Designing a nanobody against the protein component of ribonuclease P

The target was the protein component of bacterial ribonuclease P, the enzyme that trims the 5′ ends of precursor tRNAs. The site spanned several strands, the end of a helix and the adjoining loops.

Target sequence: MSQRNTFPKKLRLHNTRAIREVFEHGVYQSLGPIGVKYKMAEAKSSRFSISVKKKVGNAPCRNQIKRFIREAVRQERMYLNHAFDICFFVTNPPKYKLESAKVRHQVRRLFNDLNLEPIK

Starting nanobody: QVQLVESGGGLVQAGGSLRLSCAASGYISSIPAMGWFRQAPGKEREGVAAMLWALPIALYADSVKGRFTISRDKGKNTVYLQMDSLKPEDTATYYCAARRFGSPGGTYGQWGQGTQVTVSS

Folding the sequences together gives this model.
Amino acid sequence: MSQRNTFPKKLRLHNTRAIREVFEHGVYQSLGPIGVKYKMAEAKSSRFSISVKKKVGNAPCRNQIKRFIREAVRQERMYLNHAFDICFFVTNPPKYKLESAKVRHQVRRLFNDLNLEPIK
Amino acid sequence: QVQLVESGGGLVQAGGSLRLSCAASGYISSIPAMGWFRQAPGKEREGVAAMLWALPIALYADSVKGRFTISRDKGKNTVYLQMDSLKPEDTATYYCAARRFGSPGGTYGQWGQGTQVTVSS
Repeated sequence: MSQRNTFPKKLRLHNTRAIREVFEHGVYQSLGPIGVKYKMAEAKSSRFSISVKKKVGNAPCRNQIKRFIREAVRQERMYLNHAFDICFFVTNPPKYKLESAKVRHQVRRLFNDLNLEPIK
Repeated sequence: QVQLVESGGGLVQAGGSLRLSCAASGYISSIPAMGWFRQAPGKEREGVAAMLWALPIALYADSVKGRFTISRDKGKNTVYLQMDSLKPEDTATYYCAARRFGSPGGTYGQWGQGTQVTVSS
């Protein structure tokens, strides 16, 4: 394989308890039709989960949305200087066509806002 | 536009304490982080402490670790700097700063007017 995996296992938040902690105790942020909840990670590195509800669309539609979010996370996670557990979710059909570049821009904005650089 | 107004500066004896406040107003719905900076005469401005707005994650300059504490009250849109065990070298103008939403690399784009802290020996 000459290219990076779209979403390596080390980036995945699969632990049901950890996901529940994020949804129960995490901070909410809206990225348009994409909801986000996040908290400080329990692990040493950031982990991500992505959920798209069946009512959002058919399987190809839901998989495309998941792919846009995964690619955005892969490309923008360099802005996270601290470890977070982050859950992305889409529960309702978007009112406009989602585009990969706009999803990436919104994810970049979120990750940059969570960045706290060493004080110079 | 965000306005930042510092208060709480003054004259204090070495070993004493001061608490600085920075009230944010205006377009504040998306301030991701706030910080305190200081500048003594003849020196470059330096960072003192910073914290994220949404989560209690803070960083400190080595020279103030253990003596200064940054905190915030989200309900009052205010960030604080508790300064304990003050030393003459802490004498400076202290500035509150806020990151603008979407700013690269931790850049602070909004600044207060500054408040003077003078520590006498």

Residues are numbered sequentially along each chain, not by an antibody scheme. Initially, the nanobody's CDR2 loop covered a largely hydrophobic target patch including Val27, Met40, Phe84 and Leu116, while CDR1 and CDR3 met the target helix around Asn112 and Asp113.

All structures and binding effects here came from computational prediction, not laboratory measurement. Each round mutated the incumbent, meaning the best nanobody so far.

1. I57N replaced a CDR2 isoleucine that rested on the target's Met40, His82 and Phe84. Predicted affinity fell. No reliable pose emerged, but a small amide probably suited this greasy patch poorly.

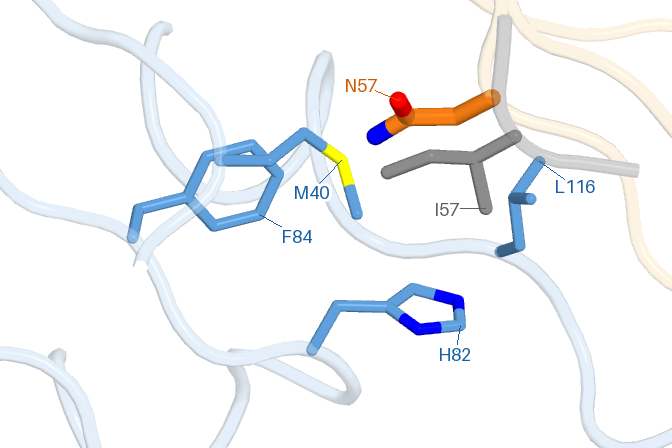
I57N, with the old side chain in gray, the new one in orange, and target Met40, His82, Phe84 and Leu116 in blue. Each close-up shows one of several predicted models, with close polar atoms joined by dashes; the text goes by what most predictions agree on, which may be fewer bonds.

2. I57Q changed the same isoleucine, alongside S103Q in CDR3, where the serine's backbone hydrogen-bonded to target Asn112. The pair was predicted to weaken binding. The complex could not be modelled confidently; polarity at position 57 may again have mattered, though neither mutation was tested alone.

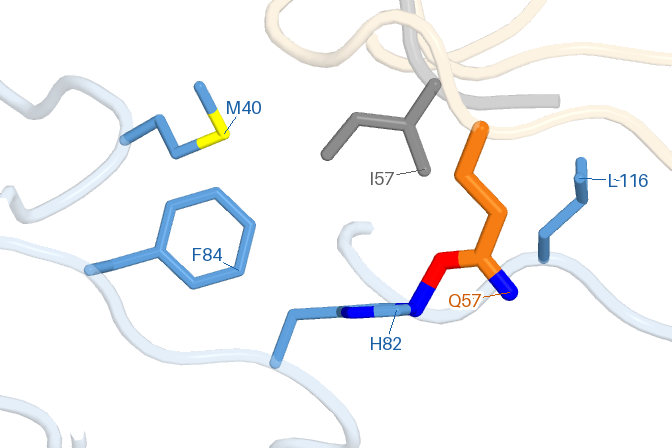
I57Q beside target Met40, His82, Phe84 and Leu116.

3. I57L swapped that isoleucine, still against target Met40, His82 and Phe84, for its isomer. Predicted affinity rose, and this design became the incumbent. Leucine kept Met40 and His82 but traded Phe84 for the target's Leu116. Moving the branch away from the backbone probably improved the fit while preserving hydrophobicity.

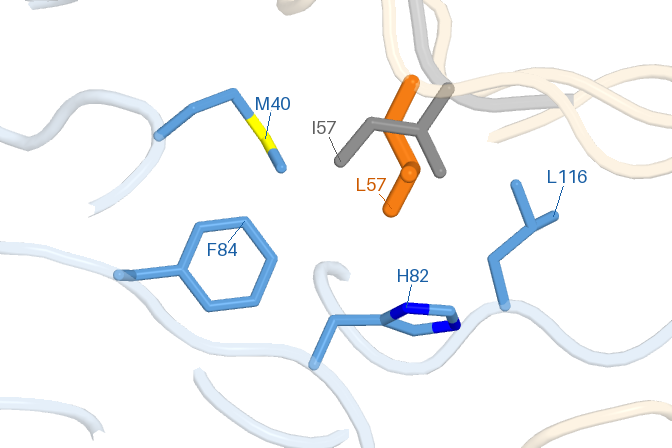
I57L with target Met40, His82, Phe84 and Leu116.

4. L57Y put an aromatic ring where the new leucine touched target Met40, His82 and Leu116. Predicted affinity held about level, so leucine stayed. Tyrosine retained those partners and added target Phe84, while contacts elsewhere were both gained and lost. The position apparently had room for a larger, mostly nonpolar group.

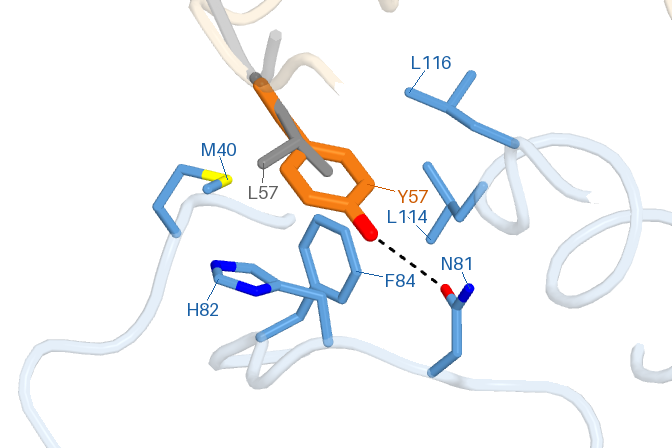
L57Y among target Met40, His82, Phe84 and Leu116.

5. L59F enlarged a CDR2 leucine lying against target His82 and Leu116. The variant was predicted to bind more weakly. Phenylalanine touched the target's Leu116, Glu117 and Ile119 but left His82, and binder Phe101 gained target Gln29. The rigid ring may have fitted awkwardly despite its new neighbours.

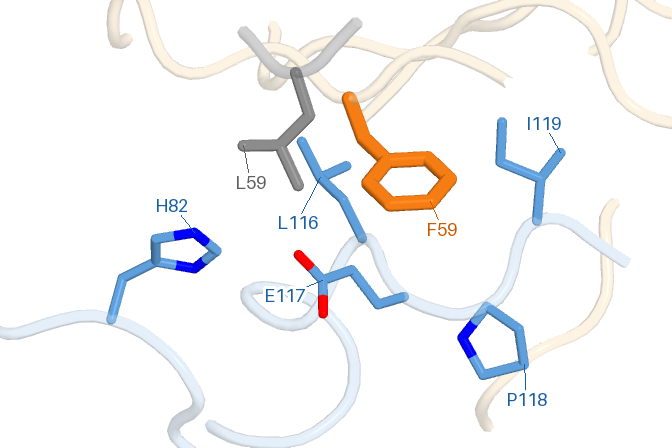
L59F near target His82, Leu116, Glu117 and Ile119.

6. L57H placed an imidazole where leucine met target Met40, His82 and Leu116. Predicted affinity decreased. Histidine kept the same partners, although binder Leu59 lost target His82. Since tyrosine had been tolerated, polarity was a likelier cause than ring size.

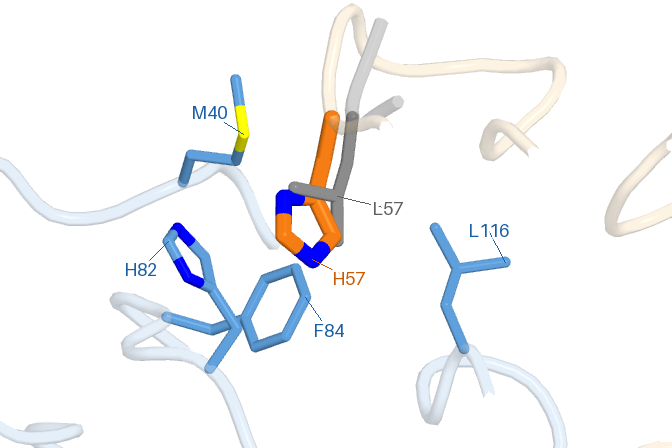
L57H beside target Met40, His82, Phe84 and Leu116.

7. L55V shortened a CDR2 leucine nestled among target Val27, Tyr38, Lys39 and Phe84, while R99Y replaced a CDR3 arginine hydrogen-bonded to the backbone of target Asn112 and Asn115. Predicted affinity fell sharply. There was no dependable pose to inspect; lost packing, lost hydrogen bonds or both could have been responsible.

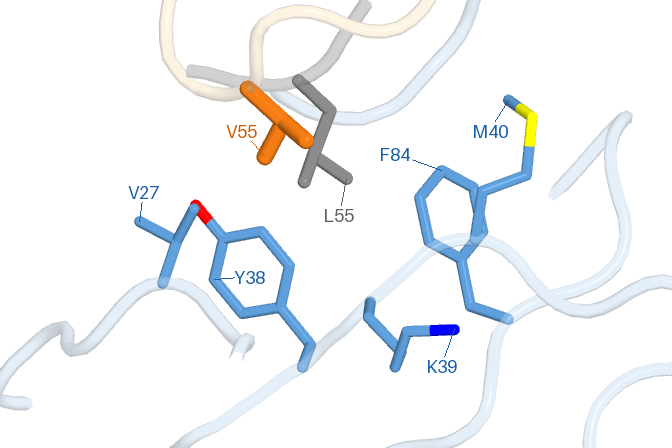
L55V with target Val27, Tyr38, Lys39, Met40 and Phe84.

8. L52F introduced a ring at a CDR2 leucine contacting target Phe84, Leu114 and Leu116. The mutation was predicted to be harmful. Phenylalanine added target Asn115, and binder Pro56 gained Met40, but binder Pro32 and Phe101 lost the target's Asp113 and Arg109, respectively. Extra bulk may have nudged the other loops off the helix.

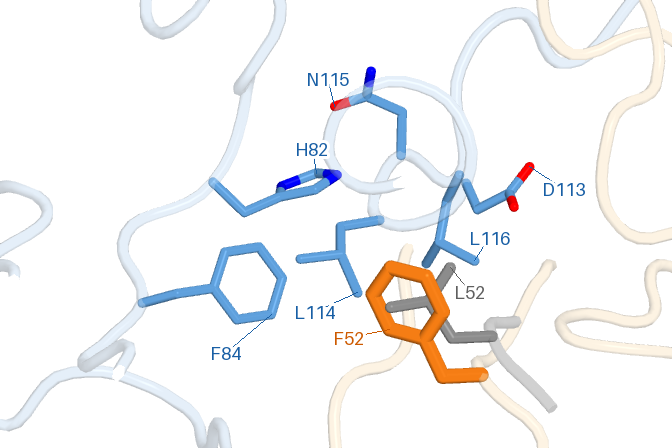
L52F among target Phe84, Leu114, Asn115 and Leu116.

9. R99E reversed the charge of the arginine that bonded to the backbone of target Asn112 and Asn115. This nanobody was predicted to bind far more weakly. Its placement was uncertain, but glutamate cannot donate hydrogen bonds to backbone carbonyls, and nearby target Asp113 may have repelled it.

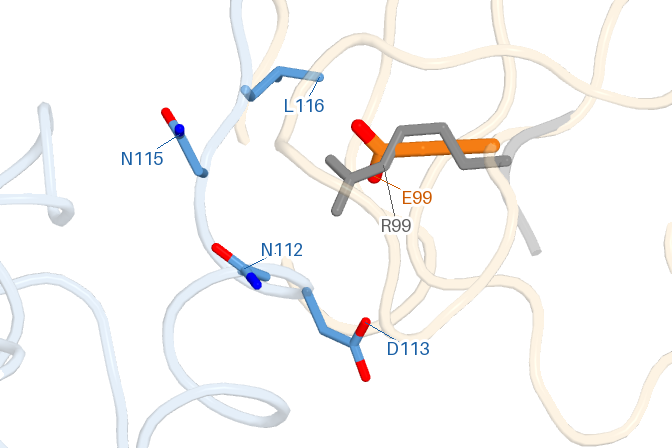
R99E, with the variant laid onto the earlier design's pose, near target Asn112, Asp113 and Asn115.

10. A54N changed a CDR2 alanine touching target Val27, and T107E changed a CDR3 threonine with no consistent target partner. Predicted affinity increased, and both mutations joined the incumbent. Asn54 still touched Val27, Glu107 made no lasting contact, and binder Leu59 picked up target Ile119. These contacts did not clearly explain the gain or assign it to either mutation.

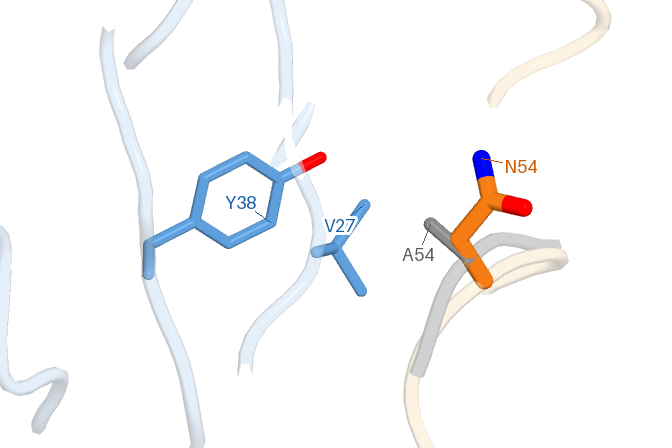
A54N beside target Val27 and Tyr38.

11. P32M replaced a CDR1 proline resting on target Asp113. It was predicted to strengthen binding and was carried forward. Methionine kept Asp113 and reached target Leu114, while binder Ala50 gained target Ile119. The longer, flexible side chain probably extended the hydrophobic packing at the helix end.

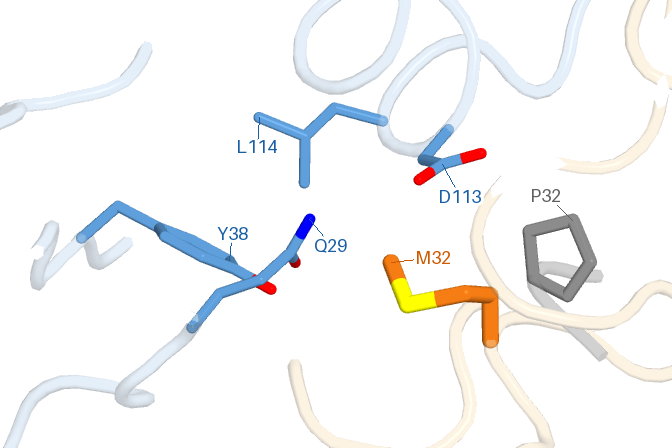
P32M with target Gln29, Tyr38, Asp113 and Leu114.

12. L57D brought a negative charge to the leucine's place against target Met40, His82 and Leu116. Predicted affinity fell steeply. Aspartate retained only Met40; binder Leu55 also lost target Met40 and Phe84, and framework Phe37 lost target Lys120. The cost of burying a carboxylate likely unsettled the surrounding interface.

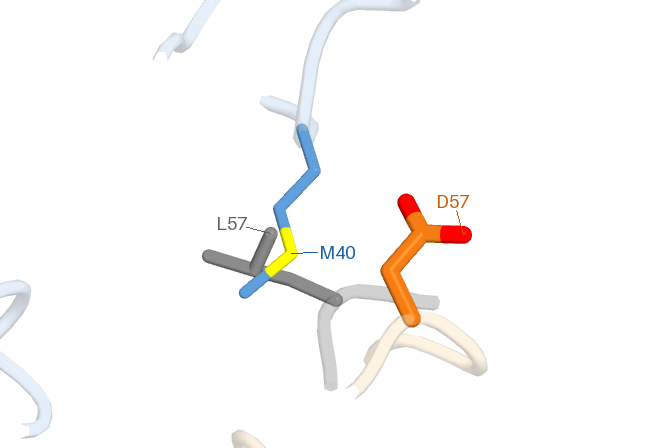
L57D near target Met40, with the old binder laid onto the new pose.

13. R99N shortened the arginine, which now hydrogen-bonded to the backbone of target Asn112, Asp113 and Asn115 and also leaned on Asp113. A large decrease in predicted affinity followed. No trustworthy pose was found, but neutral asparagine was probably too short to bridge those backbone groups.

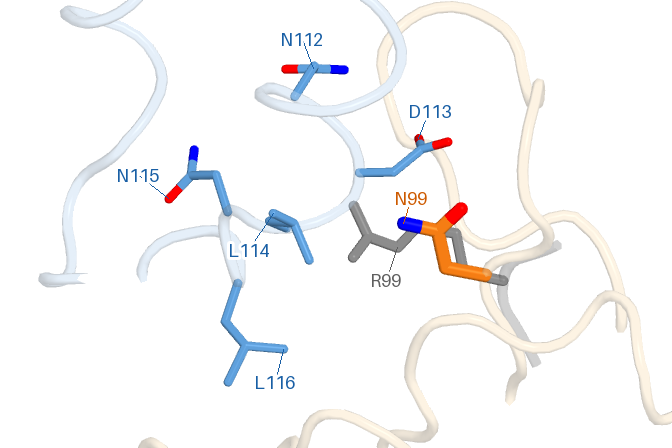
R99N beside target Asn112, Asp113 and Asn115.

14. R99K exchanged the same backbone-binding arginine for another positive residue. Predicted affinity fell. Lysine bonded to target Asn112 and Asn115 but missed Asp113, as did binder Phe101, and binder Phe37 lost target Ile119 and Lys120. Length and charge seemed to replace only part of what arginine's broad guanidinium group supplied.

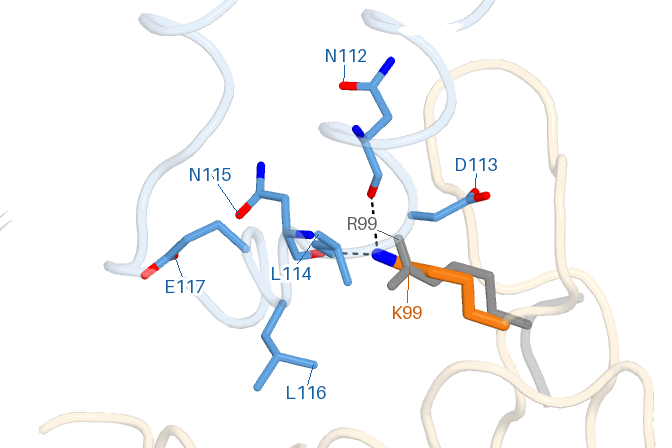
R99K with target Asn112, Asp113 and Asn115.

15. L59R put a positive charge where leucine now touched target His82, Leu116 and Glu117. The mutation was predicted to be harmless but offered no clear gain, so the incumbent stood. Arginine kept those contacts, adding a hydrogen bond to His82 and a salt bridge with Glu117. The cost of shedding water may have cancelled their benefit.

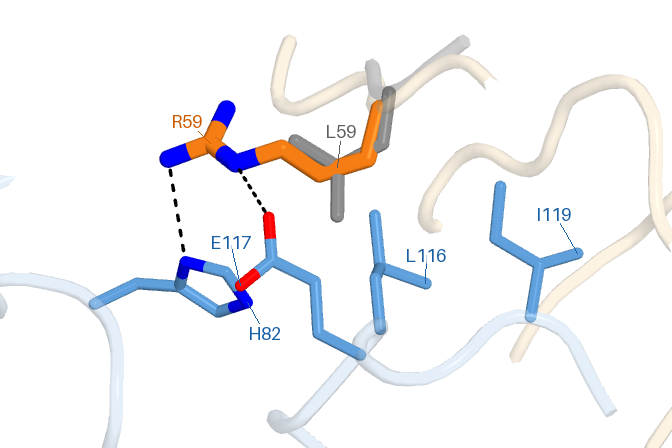
L59R near target His82, Leu116, Glu117 and Ile119.

16. L55W enlarged the leucine surrounded by target Val27, Tyr38, Lys39, Met40 and Phe84. It was predicted to weaken binding greatly. Tryptophan touched the same residues, but binder Ala50 lost target Ile119 and binder Leu52 lost target Phe84. The indole was probably too big, wedging its neighbours away.

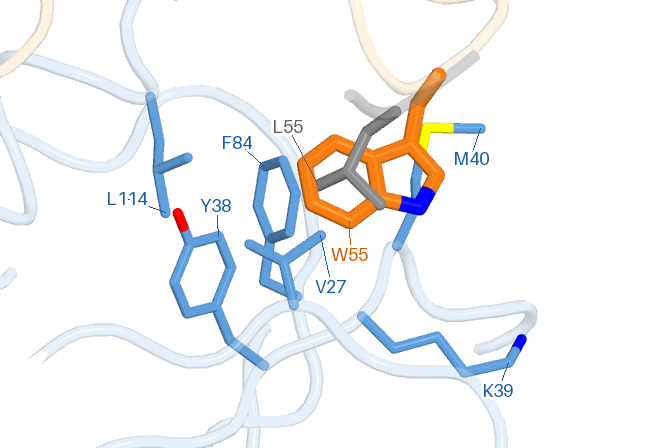
L55W among target Val27, Tyr38, Lys39, Met40 and Phe84.

17. L52F was paired with F101D in CDR3. The leucine had contacted target Phe84, Leu114 and Leu116, and the phenylalanine target Gln29 and Asp113. Predicted affinity decreased sharply. Phe52 again added target Asn115, Asp101 only grazed its partners, and binder Asn54 lost target Val27. Repulsion from Asp113 was plausible, but L52F had already been unfavourable alone in an earlier incumbent.

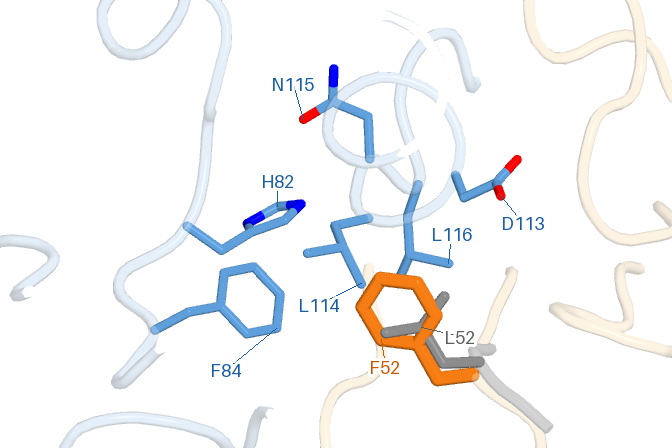
L52F beside target Phe84, Leu114, Asn115 and Leu116.

18. L52M and L57V altered two CDR2 leucines, the first against target Phe84, Leu114 and Leu116, the second against target Met40, His82 and Leu116. Together they were predicted to be very harmful. Methionine lost Phe84, valine lost His82, and neighbouring contacts rearranged. Poorer coverage of the hydrophobic patch was a likely cause, though each mutation's share remained unknown.

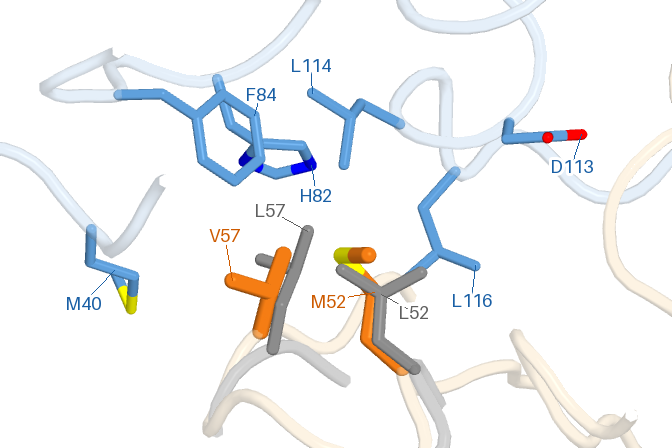
L57V and L52M with target Met40, His82, Phe84, Leu114 and Leu116.

The best design overall came from round 11 and carried P32M, A54N, I57L and T107E. It was predicted to bind far more tightly than the starting nanobody, with a confidently modelled interface.

Final nanobody: QVQLVESGGGLVQAGGSLRLSCAASGYISSIMAMGWFRQAPGKEREGVAAMLWNLPLALYADSVKGRFTISRDKGKNTVYLQMDSLKPEDTATYYCAARRFGSPGGEYGQWGQGTQVTVSS

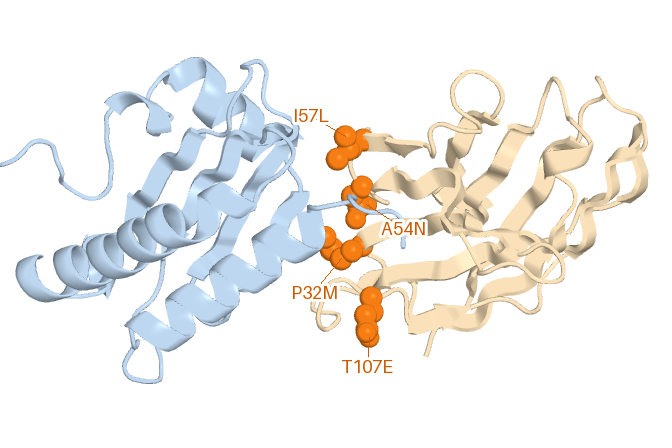
The final complex, with the target pale blue, the binder pale orange and side chains that differ from the start as orange spheres.

For this target, the predictions favored a hydrophobic CDR2 with leucines at binder positions 52, 55 and 57, covering the patch around target Met40, Phe84 and Leu116. Position 57 also accepted tyrosine, while position 59 accepted leucine or arginine. At the target's helix end, they favored binder Arg99 for backbone hydrogen bonds and binder Met32 for reaching target Leu114. The binder's Phe101 lay against target Gln29 and Asp113, though it was never changed alone, and its Asn54 and Glu107 were supported only as a pair.

The predictions argued against asparagine, histidine and especially aspartate at binder position 57, against phenylalanine at 52 or 59 and tryptophan at 55, and against every replacement tried for Arg99, even lysine.